Tuning a minibinder against a sea star protein

The surface we want to cover is a helix and a neighboring strand on macrophage migration inhibitory factor from Patiria miniata. Our 79-residue minibinder lays its sheet across the helix and pairs its fifth strand, backbone to backbone, with the target's strand.

Here is the target: MPLCDIQTNIDNGDISKEFVLQLGHIISHHTSGKASTVRVRAGVRMFMGAGPTSAPLMLIQLHGGFTDGDTNKQICEAIIQCSTKELGIREDRISLVFHYLPPTHVGWSGGRLVADVLPETRLRQLMGGADS

And our starting binder: GYEVEIYEKDGFLFAKIKLSPNVSIVAMIDKDGFVHAIAYYDDEDEDEEEDELVYNILIEEGEFDSAEDFVDYIRENFQ

The predicted pose of the binder on its target:
């Protein structure tokens, strides 16, 4: 289950539900995830660069089974493009970080782990399958 | 019935469903036929400067073959 954590100095009222849903689509499309959590901390006093600046900026942290660099590049490009289009943030003021979480490090309902509810084939892919 | 608004943005079809005076759902059908939805409170304002919002986007398996099927489902079940 992918987790998306956003911190931004953009006000909460300027971050639409449509933007959040589009992020969910981008993530699910590239990871085949069934559910995503998107956390938005808006209106945060933050700055970027050598000195303080209040121009719009955004930090995006993705947590999940992000094991493939080419896929991660596609996700990164799509999220940055969506963010600049919908929120008007300059591309160079968006920071995106991928955090790998194996399915054994994510909890699920009933005291289970995500690893306990995935098909065996999918679990092998996310944990690194053996060569044929 | 519920109040329902169906609209398009950036090539995606959305439905906004007002469940109660202060609770709404926004749902979107994606390009793969899956539905993403979030529920939120829509009468909260003014006193939550720098508030944290957490959205749990639930992605259902592809139940709809087209955007028209999604619209029909929404109209049949919520309008």
């Amino acid at each position: 289950m992918p987790l998306c954590d956003i911190q931004t100095n953009i006000d909460n009222g300027d971050i639409s539900k449509e933007f959040v849903l589009q992020l969910g689509h981008i993530i699910s499309h590239h990871t085949s995830g069934k559910a995503s959590t998107v956390r938005v901390r808006a209106g945060v006093r933050m700055f970027m660069g050598a000195g303080p600046t209040s121009a719009p900026l955004m930090l995006i942290q993705l947590h999940g089974g992000f094991t493939d660099g080419d896929t991660n590049k596609q996700i990164c490009e799509a999220i940055i493009q969506c963010s600049t289009k919908e929120l008007g943030i300059r591309e160079d003021r968006i920071s995106l970080v991928f955090h790998y979480l194996p399915p054994t490090h994510v909890g699920w309902s009933g005291g289970r782990l995500v690893a306990d509810v995935l098909p065996e084939t999918r679990l092998r892919q996310l944990m690194g399958g053996a060569d044929s | 019935g519920y109040e329902v608004e169906i609209y398009e943005k950036d090539g995606f079809l959305f439905a906004k469903i007002k469940l109660s005076p202060n609770v709404s759902i926004v749902a979107m059908i994606d390009k793969d036929g899956f539905v993403h939805a979030i529920a939120y409170y829509d009468d909260e304002d003014e006193d939550e400067e720098e508030d944290e919002l957490v959205y749990n986007i639930l992605i259902e398996e592809g139940e709809f073959d087209s955007a028209e099927d999604f619209v029909d489902y929404i109209r049949e079940n919520f309008q």

Every structure here is modeled, and every verdict on binding is a prediction from those models, not a measurement. Each design is made from the best so far, the incumbent.

We begin with I38L, L53F and I59T. In terms of predicted binding, they improve on the start. In strand four, Leu38 meets the target's Val20 and Leu21, where isoleucine met Lys17 and Leu21. In strand five, Phe53 keeps the old contacts, while Thr59 gains a backbone hydrogen bond to target Lys34. Longer strand pairing may help, though we cannot divide the credit. All three edits carry forward.

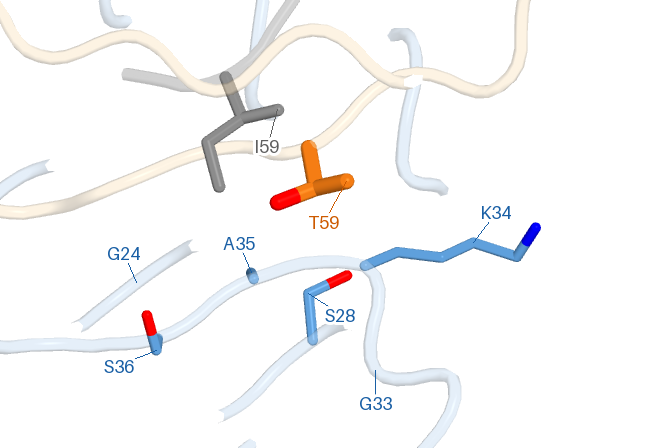
I59T near target Lys34 and Ala35, with the old side chain gray, the new one orange and target residues blue. Each close-up shows one of several predicted models, with close polar atoms joined by dashes; the discussion ignores those that don't recur across predictions.

The I25V and F78Q design, set against the incumbent, is predicted to be about an equivalent binder. Both positions, in strand three and the binder's helix, let go of target Met127, but binder Tyr2 picks it up, perhaps compensating. The incumbent stays.

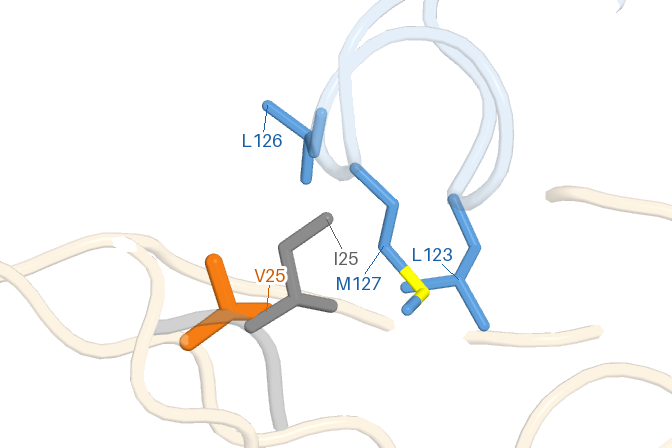
I25V beside target Leu123, Leu126 and Met127.

When you put K9L and L38Y into the binder, predicted affinity falls sharply. Lys9, in strand one, had a salt bridge to target Glu86, and Leu38 sat against the target helix. Lost charge or added bulk could be responsible, but this design cannot be placed reliably, so its contacts are unknown.

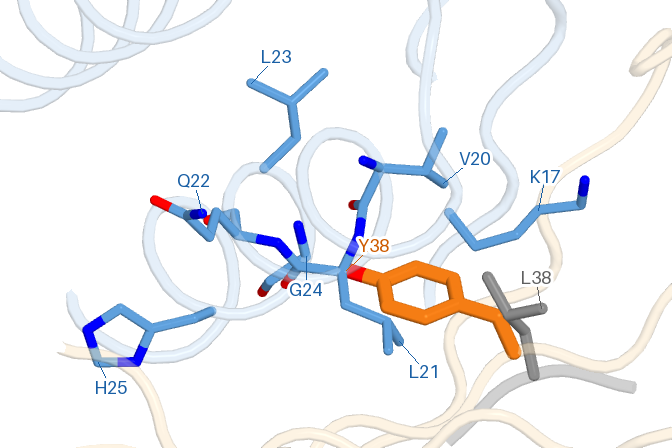
L38Y laid onto the earlier pose, near target Lys17, Val20 and Leu21.

Now M28A with E60L. Predicted outcome: a large loss of affinity. Met28 reached from strand three to the target's Leu21, Gln22 and His25, and loop residue Glu60 touched target Leu123. Alanine would plausibly leave a hollow, but with two edits and no trustworthy pose, that remains a guess.

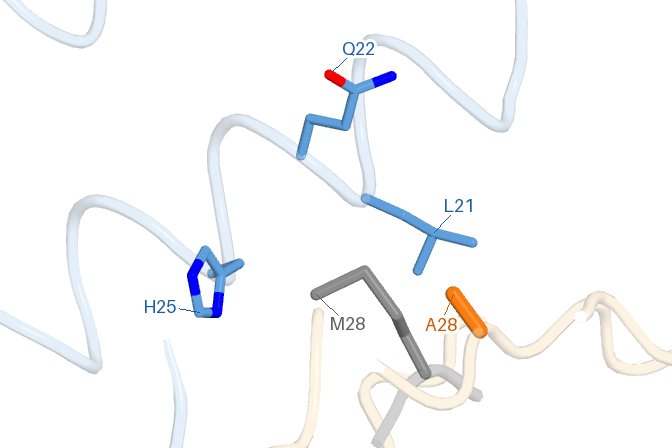
M28A with target Leu21, Gln22 and His25.

In terms of modeled binding, D30E is a step backward. This strand-three position hydrogen-bonds to target His25 before and after, while binder Phe12 loses target Gln22. The charge is unchanged, so the extra methylene may disturb nearby packing.

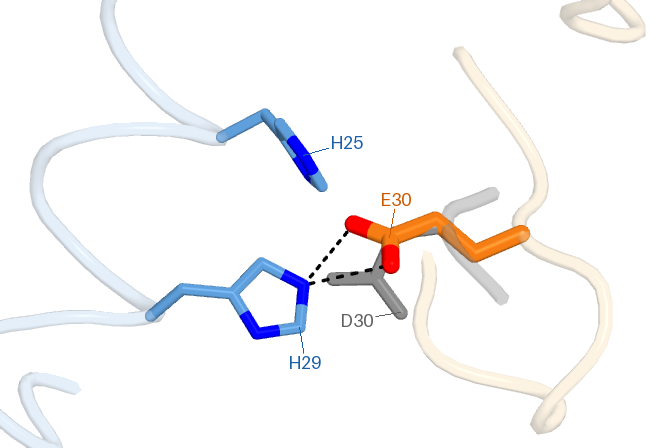
D30E beside target His25 and His29.

The Y40W design, set against the incumbent, is a weaker predicted binder. Tyr40, in strand four, rested against target Lys17, whereas tryptophan finds no lasting partner. Salt bridges to the target's Lys85 and Glu86 also go, although one forms to its Glu18. An aromatic ring can cradle lysine's long chain, but the larger ring apparently fits poorly here.

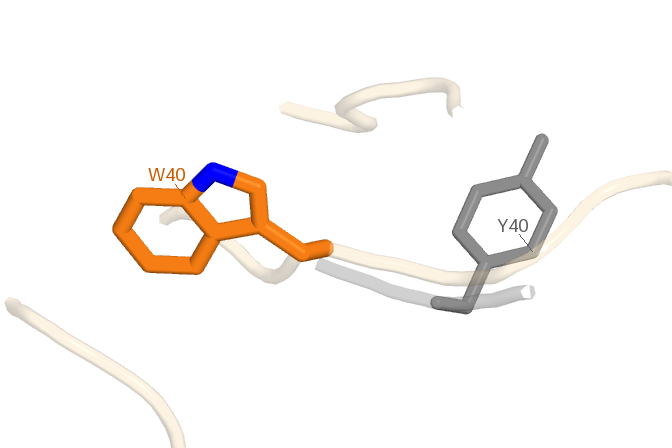
Y40W, with the old binder laid onto the new pose and no target residue near enough to draw.

Put in E52N, F53S and E60S, and expected affinity drops steeply. Binder Glu52 had a salt bridge to target Arg39, while Phe53 and Glu60 touched the target's Asn12 and Leu123, respectively. Stripping charge and bulk from strand five may loosen it, but no dependable pose emerges to tell us.

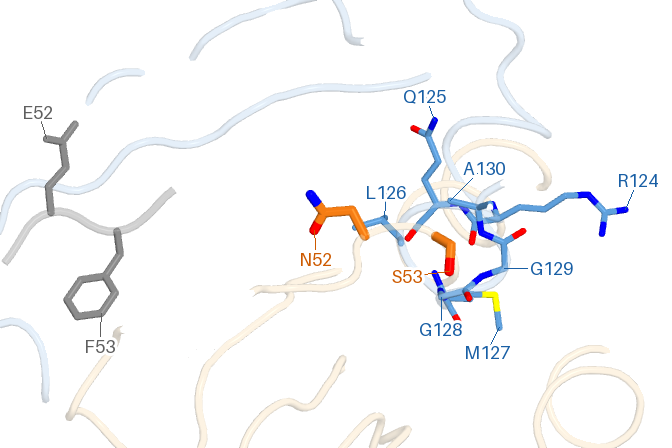
E52N and F53S laid onto the earlier pose, with target Arg124 through Ala130.

Take F53E, N56E and T59I, all in strand five. Predicted outcome: essentially no change in affinity. Glu53 gives up target Asn12, and Glu56 loses the hydrogen bond to target Thr37, yet the backbone bonds to the target's Val40 and Lys34 survive. Pairing seems to matter more than these particular side chains. We keep the incumbent.

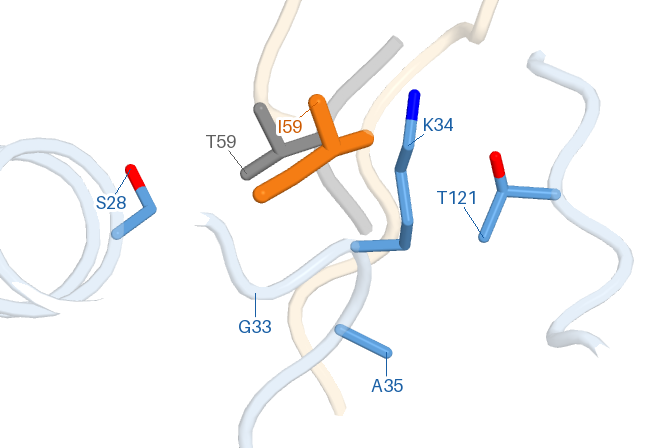
T59I near target Ser28, Lys34 and Ala35.

For predicted binding, V54P is a long step backward. Val54 lay against target Arg39, within the paired strand. Proline lacks an amide hydrogen and restricts the backbone, so it probably distorts that strand, although the modeled complex is too uncertain to show this.

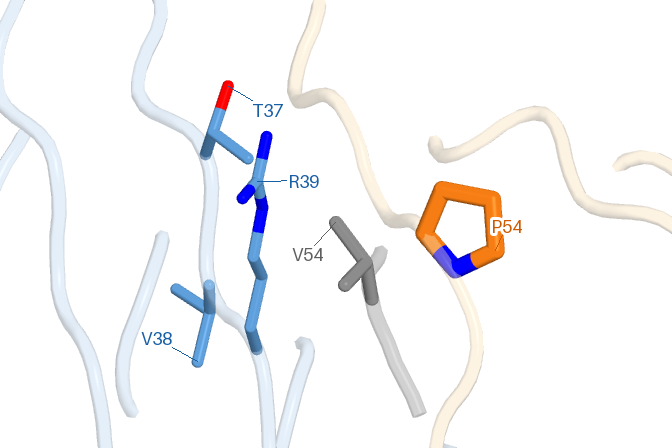
V54P opposite target Thr37, Val38 and Arg39.

The design with Y40W and F53T is expected to bind more weakly than the incumbent. Thr53 keeps its backbone bond to target Val40 but drops target Asn12. Trp40 now touches target Met127, again leaving target Lys17. Since Y40W alone was unfavorable, we need not blame the threonine.

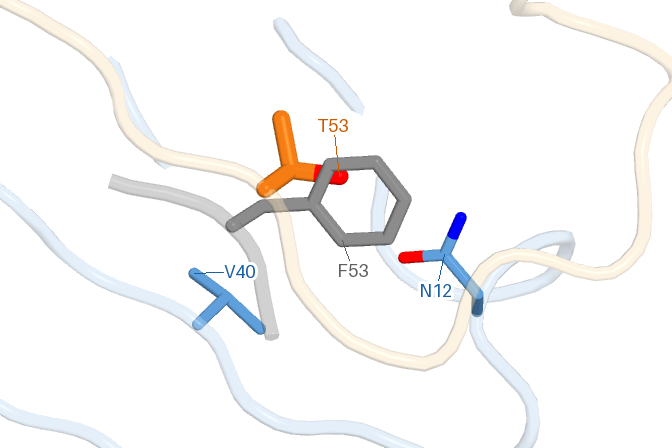
F53T with target Asn12 and Val40.

When you introduce D10N and E60S, both in loops, predicted affinity rises. Asp10 had a salt bridge to target Lys85 but sat near the negative Glu86 beside it. Neutral Asn10 hydrogen-bonds to that glutamate, plausibly relieving repulsion. Meanwhile Ser60 releases target Leu123, and binder Glu63 engages the target's Arg122 and Leu123. Either edit could be responsible, and both join the incumbent.

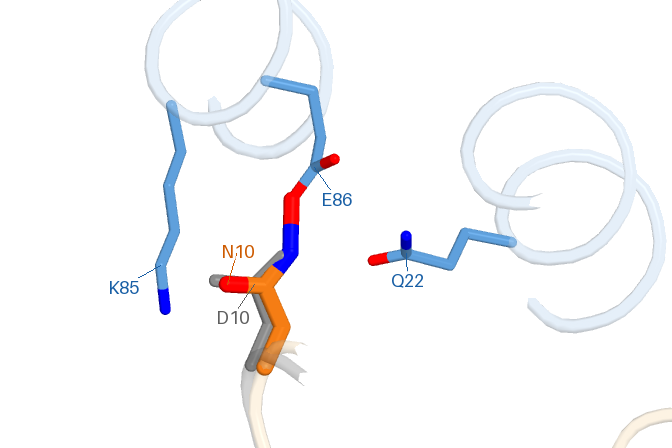
D10N near target Gln22, Lys85 and Glu86.

Next come L38Y and E61K. Predicted outcome: much lower affinity. Tyr38 touches the target's Lys17, Val20 and Leu21, just as the incumbent's leucine does, and loop position 61 has no stable contact either way. Elsewhere, packing against the target's Thr121, Arg122 and Met127 is lost. Tyrosine recurs in two poor designs, which is suspicious, but its own contacts don't explain the drop.

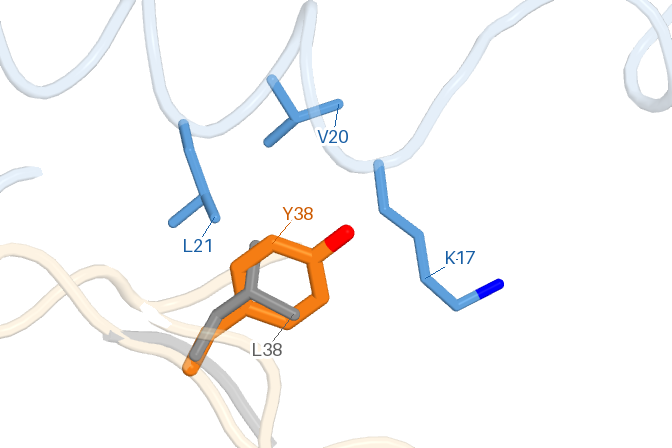
L38Y against target Lys17, Val20 and Leu21.

In terms of computed binding, I57V is an improvement over the incumbent. Valine keeps the contact with target Gly24 and the backbone bond to target Ser36, but no longer reaches the target's Val20 and Leu21. Binder His36 gains a hydrogen bond to target His25, and binder Leu58 meets target Ala35. Perhaps a smaller strand-forming residue lets the sheet settle better. This edit carries forward.

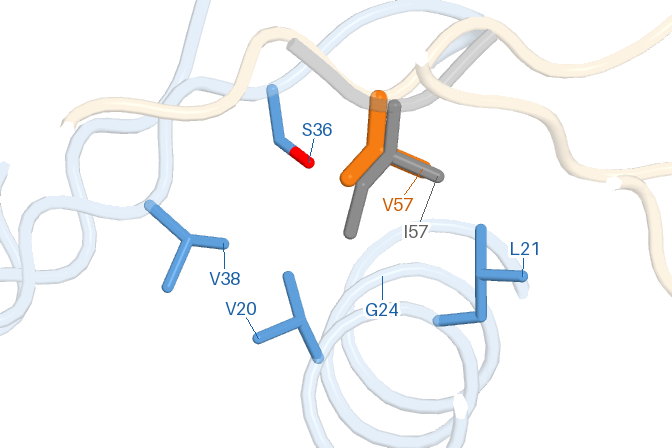
I57V among target Val20, Leu21, Gly24 and Ser36.

The A37V, L58F and S60L design, set against the new incumbent, is a far weaker predicted binder. Position 37, in strand four, still only grazes target Leu21. Phe58 adds the target's Leu123 and Leu126, and Leu60 also reaches that Leu123, while binder Asn10 loses its packing against target Glu86. These contacts don't account for so large a loss.

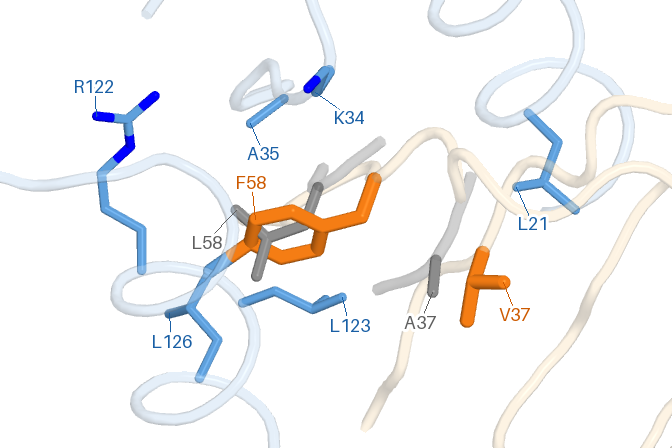
L58F and A37V with target Leu21, Ala35, Leu123 and Leu126.

When you put D45H into the binder, modeled affinity falls a long way. Asp45 reached from a loop to form a salt bridge with target Lys17. Histidine, usually neutral, holds on to nothing, and binder Leu38 loses that lysine too. This single edit suggests that the charge pair matters greatly.

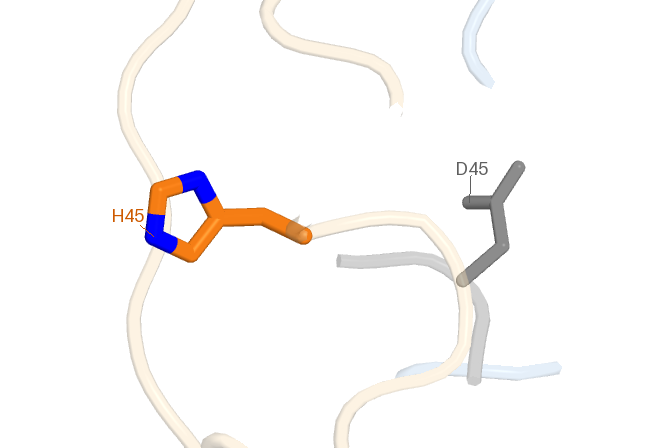
D45H, with the old binder laid onto the new pose and no target residue within drawing range.

Consider E5D, N56K and L58F. Predicted outcome: loss of affinity. Position 5, in strand one, stays off the interface. Lys56 preserves the hydrogen bond to target Thr37, and Phe58 the contact with target Ala35. The contacts leave this one unexplained.

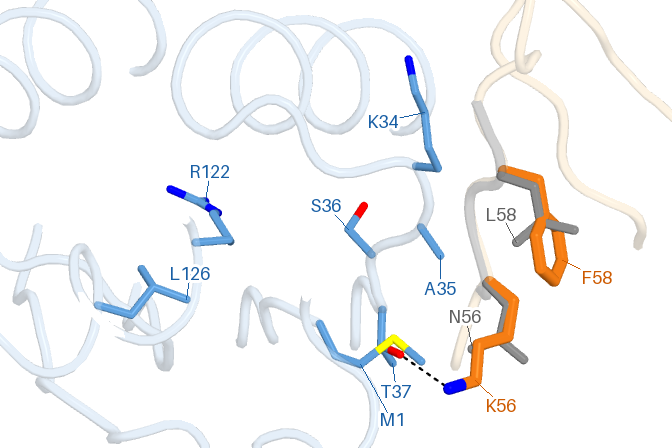
L58F and N56K near target Ala35, Ser36 and Thr37.

As for predicted binding, I17K with L58F and S60N is a major step backward. Binder position 17, in strand two, engages the target in neither form. Phe58 now merely brushes target Ala35, and Asn60 lacks even serine's glancing contact with target Lys34. The lysine might unsettle the binder's own fold, but nothing isolates it.

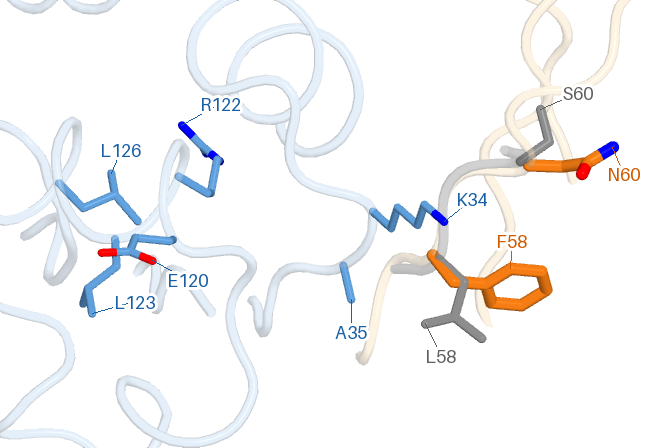
L58F and S60N near target Lys34, Ala35 and Leu123.

The F12V, A37D and L38F design is predicted to bind far more weakly than the incumbent. Val12, in strand two, loses the ring's packing against the target's Gln22 and His25, and Phe38 leaves the helix for target Met127. The whole binder shifts. Its Asp37 now hydrogen-bonds to target His25, while its Asp30 and His36 stop doing so. Together, the edits seem to spoil the fit over the helix.

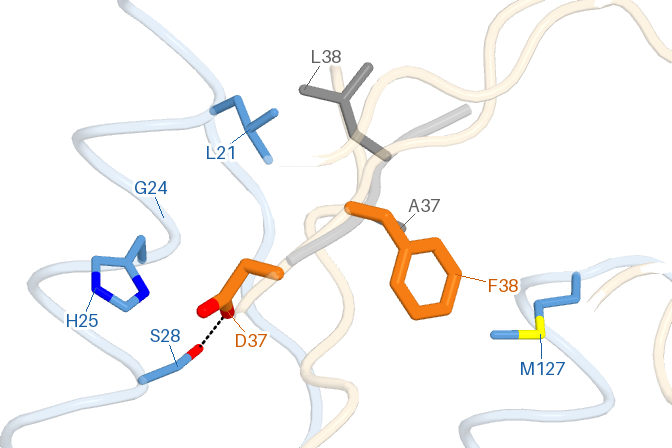
L38F and A37D, with the old binder laid onto the new pose, near target Leu21, His25 and Met127.

So the best design is the one that adds I57V to I38L, L53F, I59T, D10N and E60S. It has a confidently modeled interface and is predicted to bind far better than the start.

Its sequence is: GYEVEIYEKNGFLFAKIKLSPNVSIVAMIDKDGFVHALAYYDDEDEDEEEDEFVYNVLTSEGEFDSAEDFVDYIRENFQ

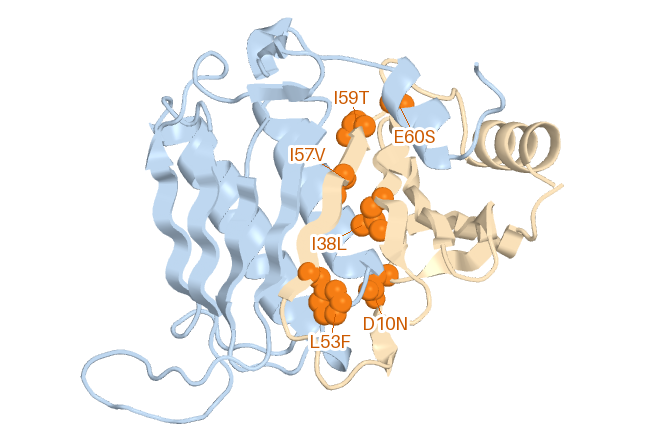
The final complex, target pale blue and binder pale orange, with side chains that differ from the start as orange spheres.

What does this target want? The predictions favor an unbroken binder strand, pairing through positions 53, 55, 57 and 59 with the target's Val40, Val38, Ser36 and Lys34. Side chains at binder positions 53, 56 and 59 have some latitude, and 57 does better with valine than isoleucine. Over the target helix, the favored design places hydrophobic Phe12, Met28 and Leu38, though none was tested alone, and its Asp30 and His36 hydrogen-bond to target His25. Target Lys17 is best met by binder Tyr40 and a negative Asp45, and target Glu86 apparently by a neutral hydrogen-bond donor at binder position 10.

In the binder, the predictions argue against proline at 54, tryptophan at 40, glutamate at 30 and histidine at 45. Aromatic rings at 38 or 58 also fare poorly each time, though always alongside other edits. On this surface, a larger side chain or an added contact is no guarantee of better predicted binding.